# Fitting a minibinder to a bacterial N-acetyltransferase

How do you cover greasy side chains while satisfying the polar groups right beside them? That is the problem at this site on an N-acetyltransferase from Eubacteriales, where a strand offers backbone hydrogen bonds amid aromatic, aliphatic and charged residues.

Here is the target, possibly one domain of the enzyme: MDLGQTLKDIFEKFKFRKLTFCVVVGNPIEKSYDKMIDKYNGRIVGIWRKEFKCYDGEYYDKKSYEILREDYIEAVLHK

And here is our 94-residue starting binder: SPEEEADRAGRPVVILTPETVEVRFGDDSILTLDFDYDNAPPEAIEAMAGPPVTGPVPEAPEDEDDDSADAIRRRFVYEIAQGRVRDAELAAAR

Folding the sequences together gives this model.
């Protein structure tokens, strides 16, 4: 679980208060990120329309997520 | 600029400010970490207290026992941006 160890370093080792990240809508990893925020009490912040221009020359939507340290800690303690 | 585009294509770029670490990857995806001075370990506080920085993520430090402020800052940035977060970025890039 490499993503789980990354979050552990972020929130437990370095104790950052907030993590924000994004994906292009339609990227296969989107489902994994949806599951990650569900597991760790994160949330979808929103979708910015046509935010990224990809190498095919087209603009794609950006989906933004956040996880707060306090919500991560609650999720990990009550698993 | 051509140098900025080459760096973007080759390595993630770190933007370190007093309150955040932002890592920008070559596909324009961004990861942002908000720092908590009240709870952070001493090495992280020392790293964030330095001047603002924008630049490529540094190479892994060769001397893990170097305790200079610059070495601690480079190790901190490397651990956050290169070792753990890079795995998540590679999975996202497909």
């Amino acid at each position: 679980m490499d993503l789980g160890q990354t979050l552990k370093d972020i929130f437990e080792k370095f104790k950052f208060r907030k993590l924000t990240f994004c994906v292009v809508v339609g990227n296969p990893i989107e489902k994994s990120y949806d599951k990650m925020i569900d597991k760790y009490n994160g949330r979808i912040v929103g979708i910015w329309r046509k935010e990224f221009k990809c190498y095919d020359g087209e603009y794609y939507d950006k989906k933004s997520y956040e996880i707060l340290r306090e919500d991560y800690i609650e999720a990990v303690l009550h698993k | 600029s051509p140098e900025e585009e080459a760096d973007r294509a080759g390595r993630p770029v770190v933007i370190l400010t007093p309150e955040t670490v932002e890592v920008r990857f070559g596909d324009d995806s961004i990861l942002t970490l908000d720092f908590d001075y009240d709870n952070a370990p001493p090495e992280a506080i020392e790293a964030m207290a330095g001047p603002p920085v924008t630049g490529p993520v540094p190479e892994a430090p060769e001397d893990e026992d170097d305790d200079s402020a610059d070495a601690i800052r480079r190790r901190f940035v490397y651990e956050i941006a290169q070792g753990r977060v890079r795995d998540a970025e590679l999975a996202a890039a497909r």

The binder's third strand pairs with target R17, K18 and T20, while its third helix lies against target F14 and F16. Every structure and outcome I describe is computed by a model, with nothing measured at the bench. Each round makes its replacements in the best design so far and is ranked against it.

## Round 1: D28->E and P41->T

Binder D28, in the third strand, rests on target F52, and the loop residue P41 rests on target F14. In this binder, the two replacements reduce predicted binding. The model cannot place the variant reliably, and I cannot separate the effect of a longer acid from that of losing a rigid proline.

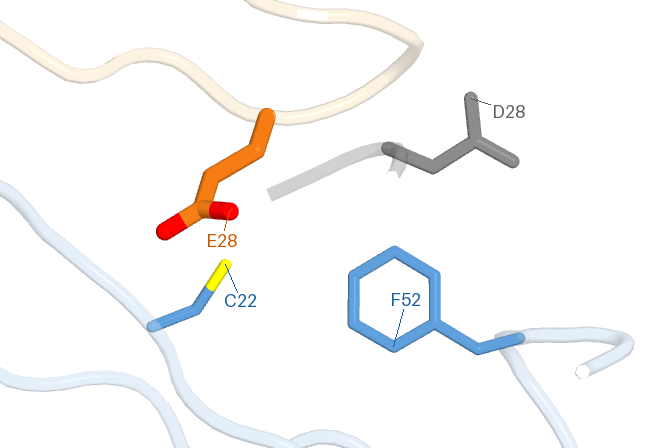
D28->E laid onto the earlier pose, with the old side chain gray, the new one orange and target C22 and F52 blue. Each close-up shows one of several predicted models, with close polar atoms joined by dashes; the discussion ignores those that don't recur across predictions.

## Round 2: F76->Y

F76, on the binder's third helix, touches target F14 and F16. The way I see it, tyrosine here is a loss for predicted binding. No dependable pose emerges, but a hydroxyl may be hard to accommodate among nonpolar rings.

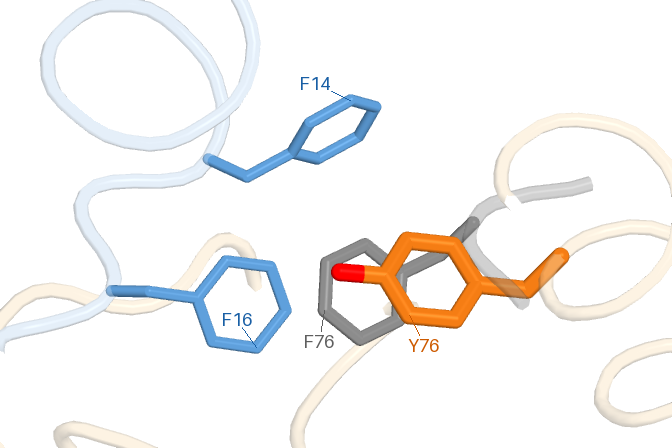
F76->Y beside target F14 and F16.

## Round 3: L33->V

Binder L33 reaches from the third strand to target I10, F16 and L19. Under L33->V, modelled binding to the target is worse. The new pose is uncertain; I suspect valine is too short to fill this hydrophobic patch.

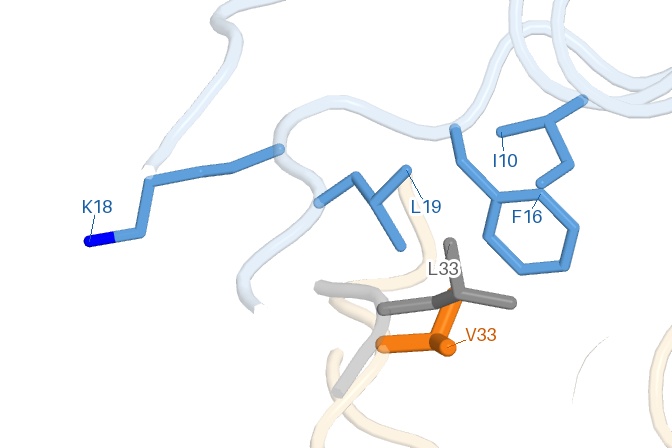
L33->V with target I10, F16, K18 and L19.

## Round 4: D28->G

Now the binder aspartate lying against target F52 gives up its side chain. Per the model, binding moves upward, and we carry G28 forward. Glycine only grazes target F52, so the benefit may come from shedding a charge or freeing the backbone.

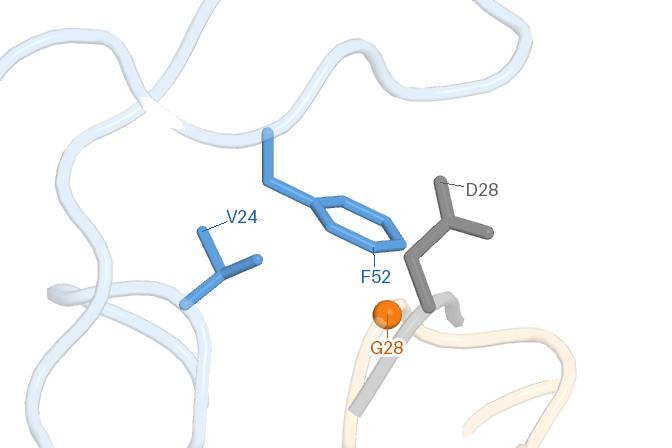
D28->G near target V24 and F52, with the old binder laid onto the new pose.

## Round 5: G83->L and D87->L

On the third helix, the backbone of binder G83 hydrogen-bonds to target T6, and binder D87 touches target L3 and I29. In this binder, the pair boosts predicted binding, so both leucines stay.

The pose shifts. Binder L83 meets target L3 and T6, while binder L87 lies against target L3, I29, S32, Y33 and M36, with a backbone hydrogen bond to that serine. Covering this largely nonpolar surface probably outweighs losing the salt bridge from binder E79 to target K13, though neither leucine can take sole credit.

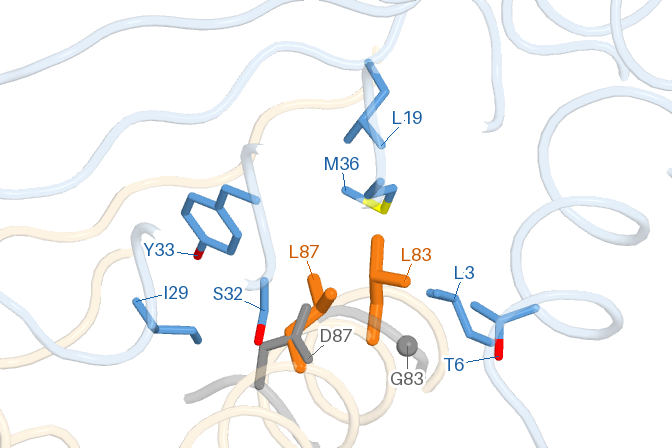
G83->L and D87->L on the new pose, with target L3, T6, L19, I29, S32, Y33 and M36.

## Round 6: F76->Y and A91->Q

Binder F76 touches target F14 and F16; farther along its helix, A91 makes a backbone hydrogen bond to target S32. As I read the prediction, this is a large loss for binding. The tyrosine loses target F16, while the glutamine reaches target I29 and hydrogen-bonds to target Y33. F76->Y has already fared poorly alone, so the glutamine's share is unclear.

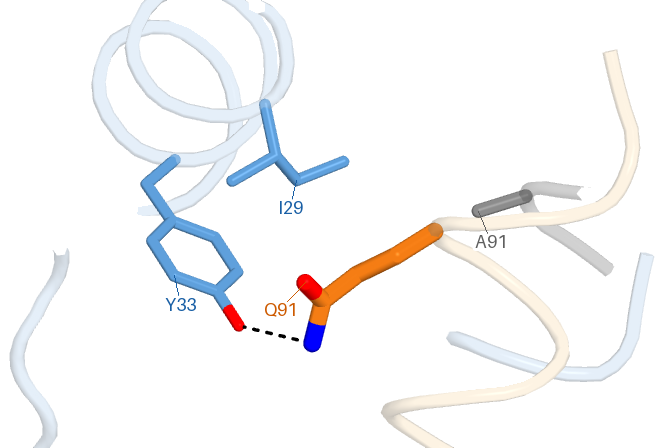
A91->Q on the new pose, beside target I29 and Y33.

## Round 7: A91->L

This time only binder A91, the partner of target S32, changes. Under A91->L, computed binding is far worse. Yet leucine keeps the hydrogen bond and touches target L3, I29, S32, Y33 and M36. The pose shifts and the binder's N-terminus loses contacts, so perhaps the extra bulk unseats the helix.

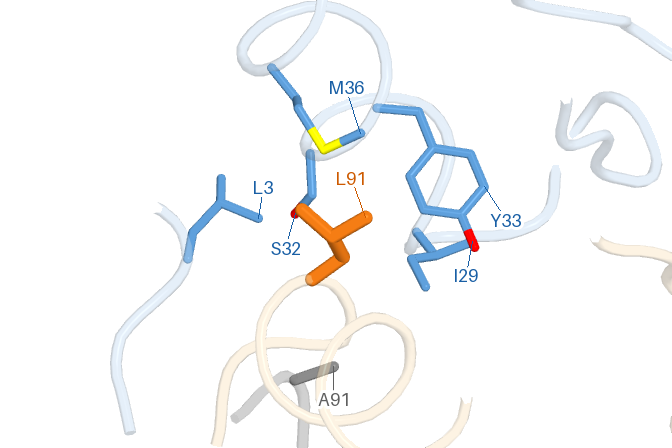
A91->L on the new pose, among target L3, I29, S32, Y33 and M36.

## Round 8: F35->Y and A44->L

Binder F35, in a loop, leans on target F16, and A44, in the second helix, just brushes target F14. Per the model, binding moves sharply downward. Both new side chains contact target F16 in a shifted pose. Crowding is plausible, but either replacement could be responsible.

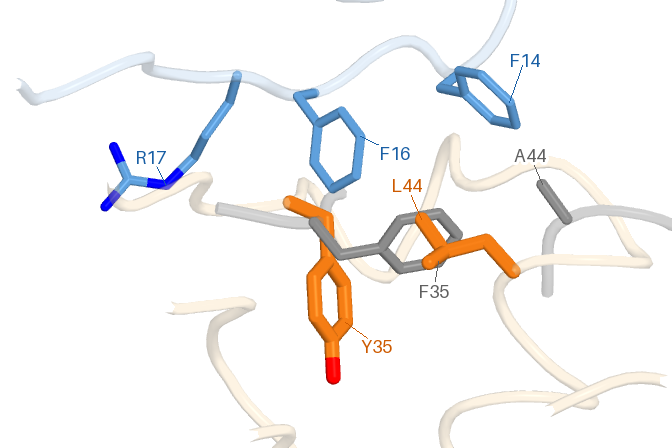
F35->Y and A44->L with target F14, F16 and R17.

## Round 9: S1->L

The binder's first residue makes a backbone hydrogen bond to target D56. In this binder, S1->L does not appreciably alter predicted binding, and we keep serine. Leucine skims target Y60 while binder P2 loses contacts, suggesting that this tip contributes little.

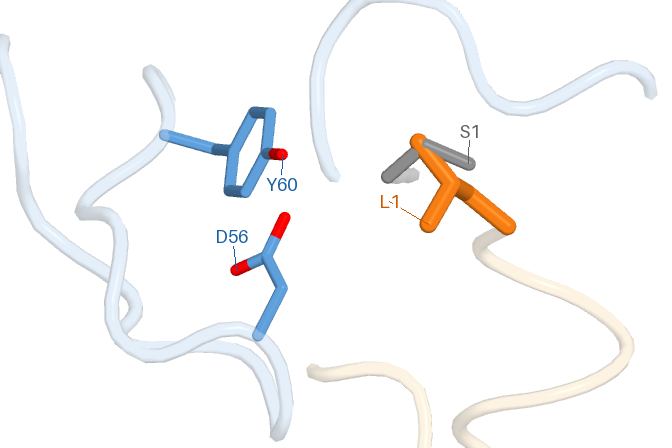
S1->L near target D56 and Y60.

## Round 10: D34->P

Binder D34 pairs its backbone with target R17 and K18 and forms a salt bridge with that arginine. To my eye, the prediction is a heavy loss for binding. The model offers no trustworthy pose. Proline has neither an amide hydrogen nor a charge, so it probably disrupts both strand pairing and salt bridge.

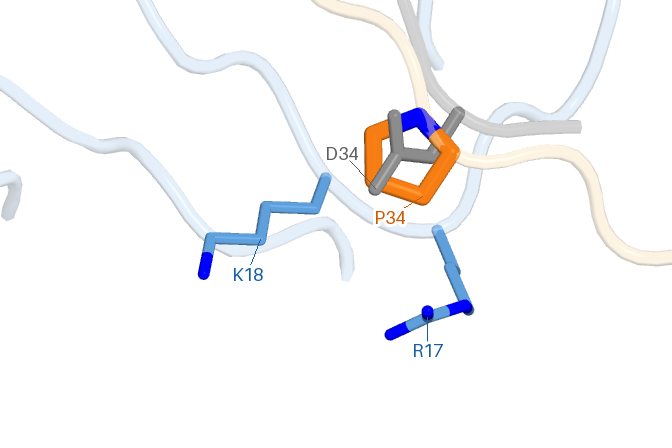
D34->P opposite target R17 and K18.

## Round 11: D27->E and I80->V

Binder D27, in a loop, hydrogen-bonds to target N27, while I80, on the third helix, currently has no consistent partner. Under these replacements, modelled binding is worse. The pose shifts, with the glutamate against target F52 and Y55 and the valine against target F16. The lost hydrogen bond may matter, though this round cannot isolate it.

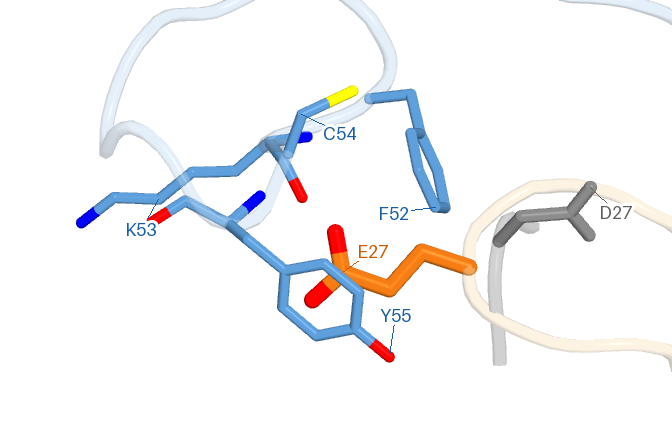
D27->E on the new pose, with target F52, K53, C54 and Y55.

## Round 12: S29->M and L33->E

In the third strand, binder S29 hydrogen-bonds to target Y33 and the backbone of target C22. Binder L33 sits against target I10, F16 and L19. Per the model, binding falls steeply. Without a reliable pose, I can only suspect the cost of putting a charge in a hydrophobic patch, perhaps compounded by losing the serine's bonds.

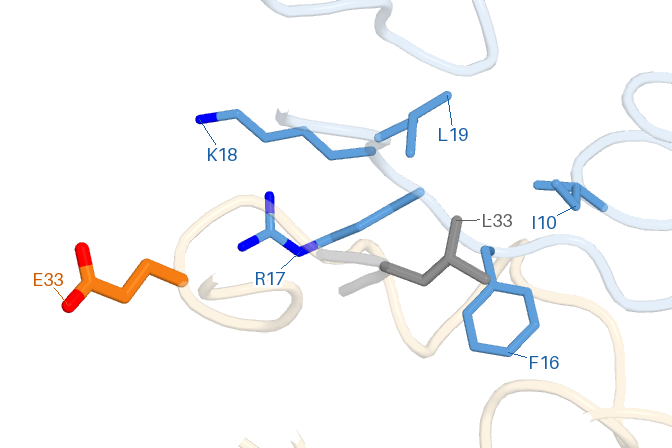
L33->E laid onto the earlier pose, with target I10, F16, R17, K18 and L19.

## Round 13: D7->L

D7, on the binder's first helix, makes no lasting contact with the target. In this binder, D7->L boosts predicted binding, and we carry it forward. Leucine scarcely reaches target Y55, and N-terminal contacts disappear, so the contacts do not explain the gain.

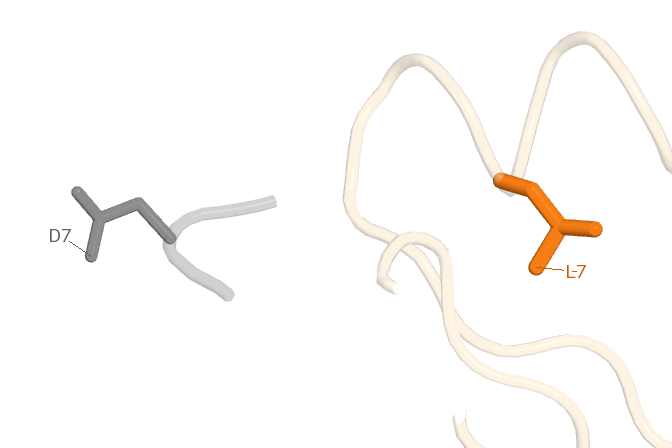
D7->L on the new pose, with no target residue near enough to draw.

## Round 14: A91->L

With L7 in place, binder A91 still makes its backbone hydrogen bond to target S32. The way I see it, leucine is again a large loss for predicted binding. It touches target I29, S32, Y33 and M36, but binder D27 and G28 lose their hydrogen bonds to target N27 and K62. I infer that bulk here disturbs the fit elsewhere.

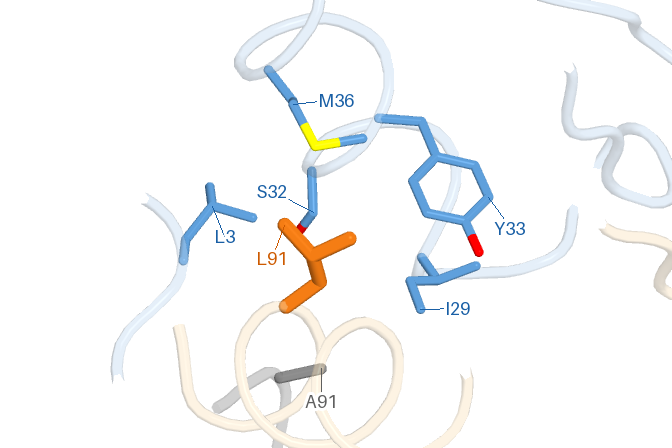
A91->L with target L3, I29, S32, Y33 and M36, shown on the new pose.

## Round 15: I80->V

Binder I80, without a steady target partner, is now shortened on its own. Under I80->V, computed binding is essentially unaffected, and isoleucine stays. Valine finds no steady partner either. That points toward D27->E as the trouble in round 11, although the background has since changed.

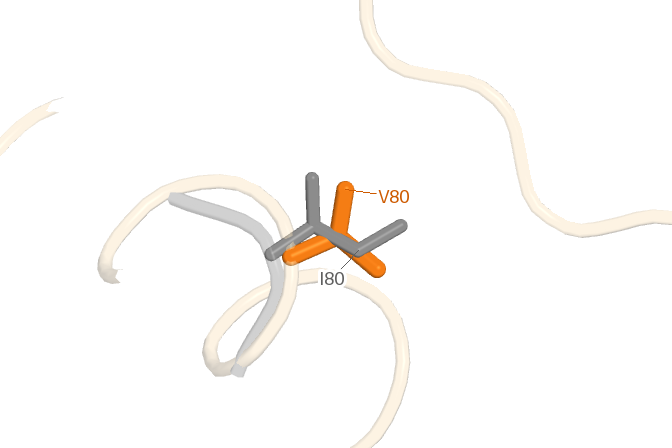
I80->V, with no target residue close enough to show.

## Round 16: A44->L

Binder A44 lies just within reach of target F14. Per the model, binding after A44->L moves far downward. Leucine contacts target F14 and F16, but binder G28 and S29 lose their hydrogen bonds to the target. It may wedge the partners apart, and it could be enough to account for round 8.

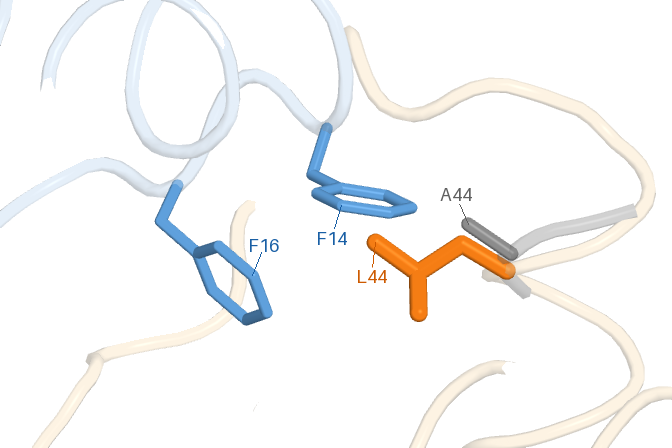
A44->L beside target F14 and F16.

## Round 17: I30->T and N39->D

Binder I30 pairs backbones with target C22 and rests against it, while the loop residue N39 touches target K15. In this binder, the pair reduces predicted binding. Threonine keeps those contacts, but aspartate hardly reaches the lysine despite its opposite charge. Binder S29 loses its hydrogen bonds, and binder D36 its salt bridge to target R69. Those losses may explain the drop, with either replacement the cause.

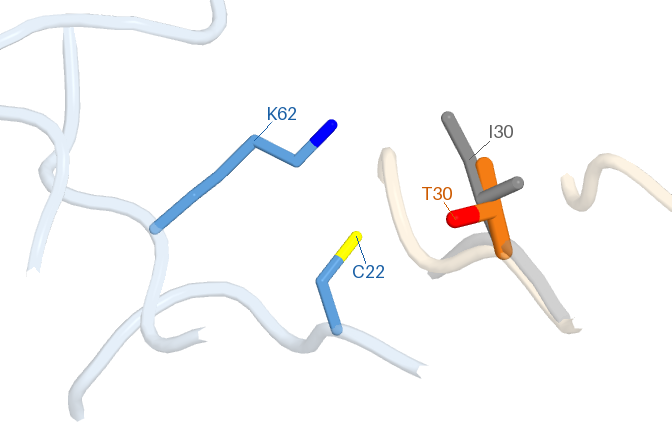
I30->T with target C22 and K62.

## Round 18: R84->L

R84, on the binder's third helix, lies against target I29. As I read the model, R84->L is a large gain for binding, and we keep it. Leucine only brushes target I10 and L19. Elsewhere, binder E43 meets target F14 and binder E79 regains its salt bridge to target K13, although binder S29 loses its hydrogen bonds. Removing a bulky charge near nonpolar surface may let the helix settle better.

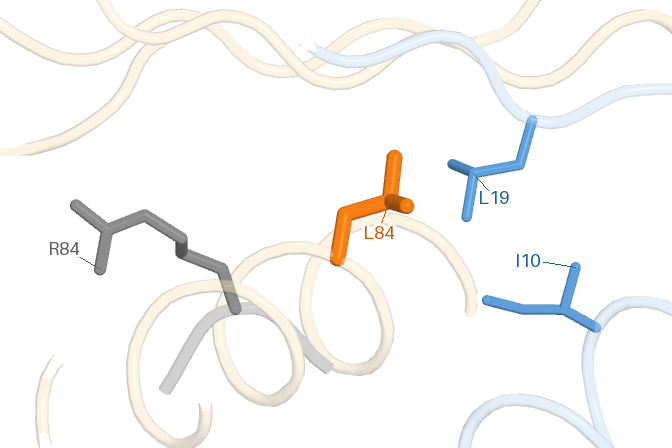
R84->L on the new pose, near target I10 and L19.

## The design with D7->L, D28->G, G83->L, R84->L and D87->L

This variant is the best overall. Its predicted binding ranks far above the start, and the model is confident of its interface.

Here is its sequence: SPEEEALRAGRPVVILTPETVEVRFGDGSILTLDFDYDNAPPEAIEAMAGPPVTGPVPEAPEDEDDDSADAIRRRFVYEIAQLLVRLAELAAAR

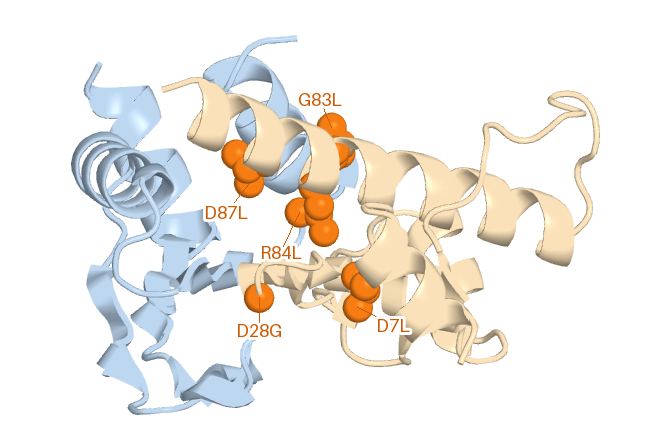
The whole final complex, with the target pale blue, the binder pale orange and side chains that differ from the start as orange spheres.

So what does this target want? The predictions favor a binder strand whose positions 30, 32 and 34 pair with the backbone of target C22, T20, K18 and R17. They favor leucine at binder 33 for target I10, F16 and L19, and phenylalanine at binder 76 beside target F14. The best design also keeps aspartates at 34 and 36 for target R17 and R69, and at 27 for target N27, followed by glycine at 28.

Along the binder's third helix, the predictions favor leucines at 83 and 87, tested together, and at 84, facing the region around target L3, I10, L19 and M36. Leucine at binder 7 is favored too, for unclear reasons.

They disfavor proline at binder 34, a shorter or probably a charged side chain at 33, and tyrosine at 76. And they favor keeping alanine at binder 44 and 91, where leucine touches more of the target and yet is predicted to bind far worse.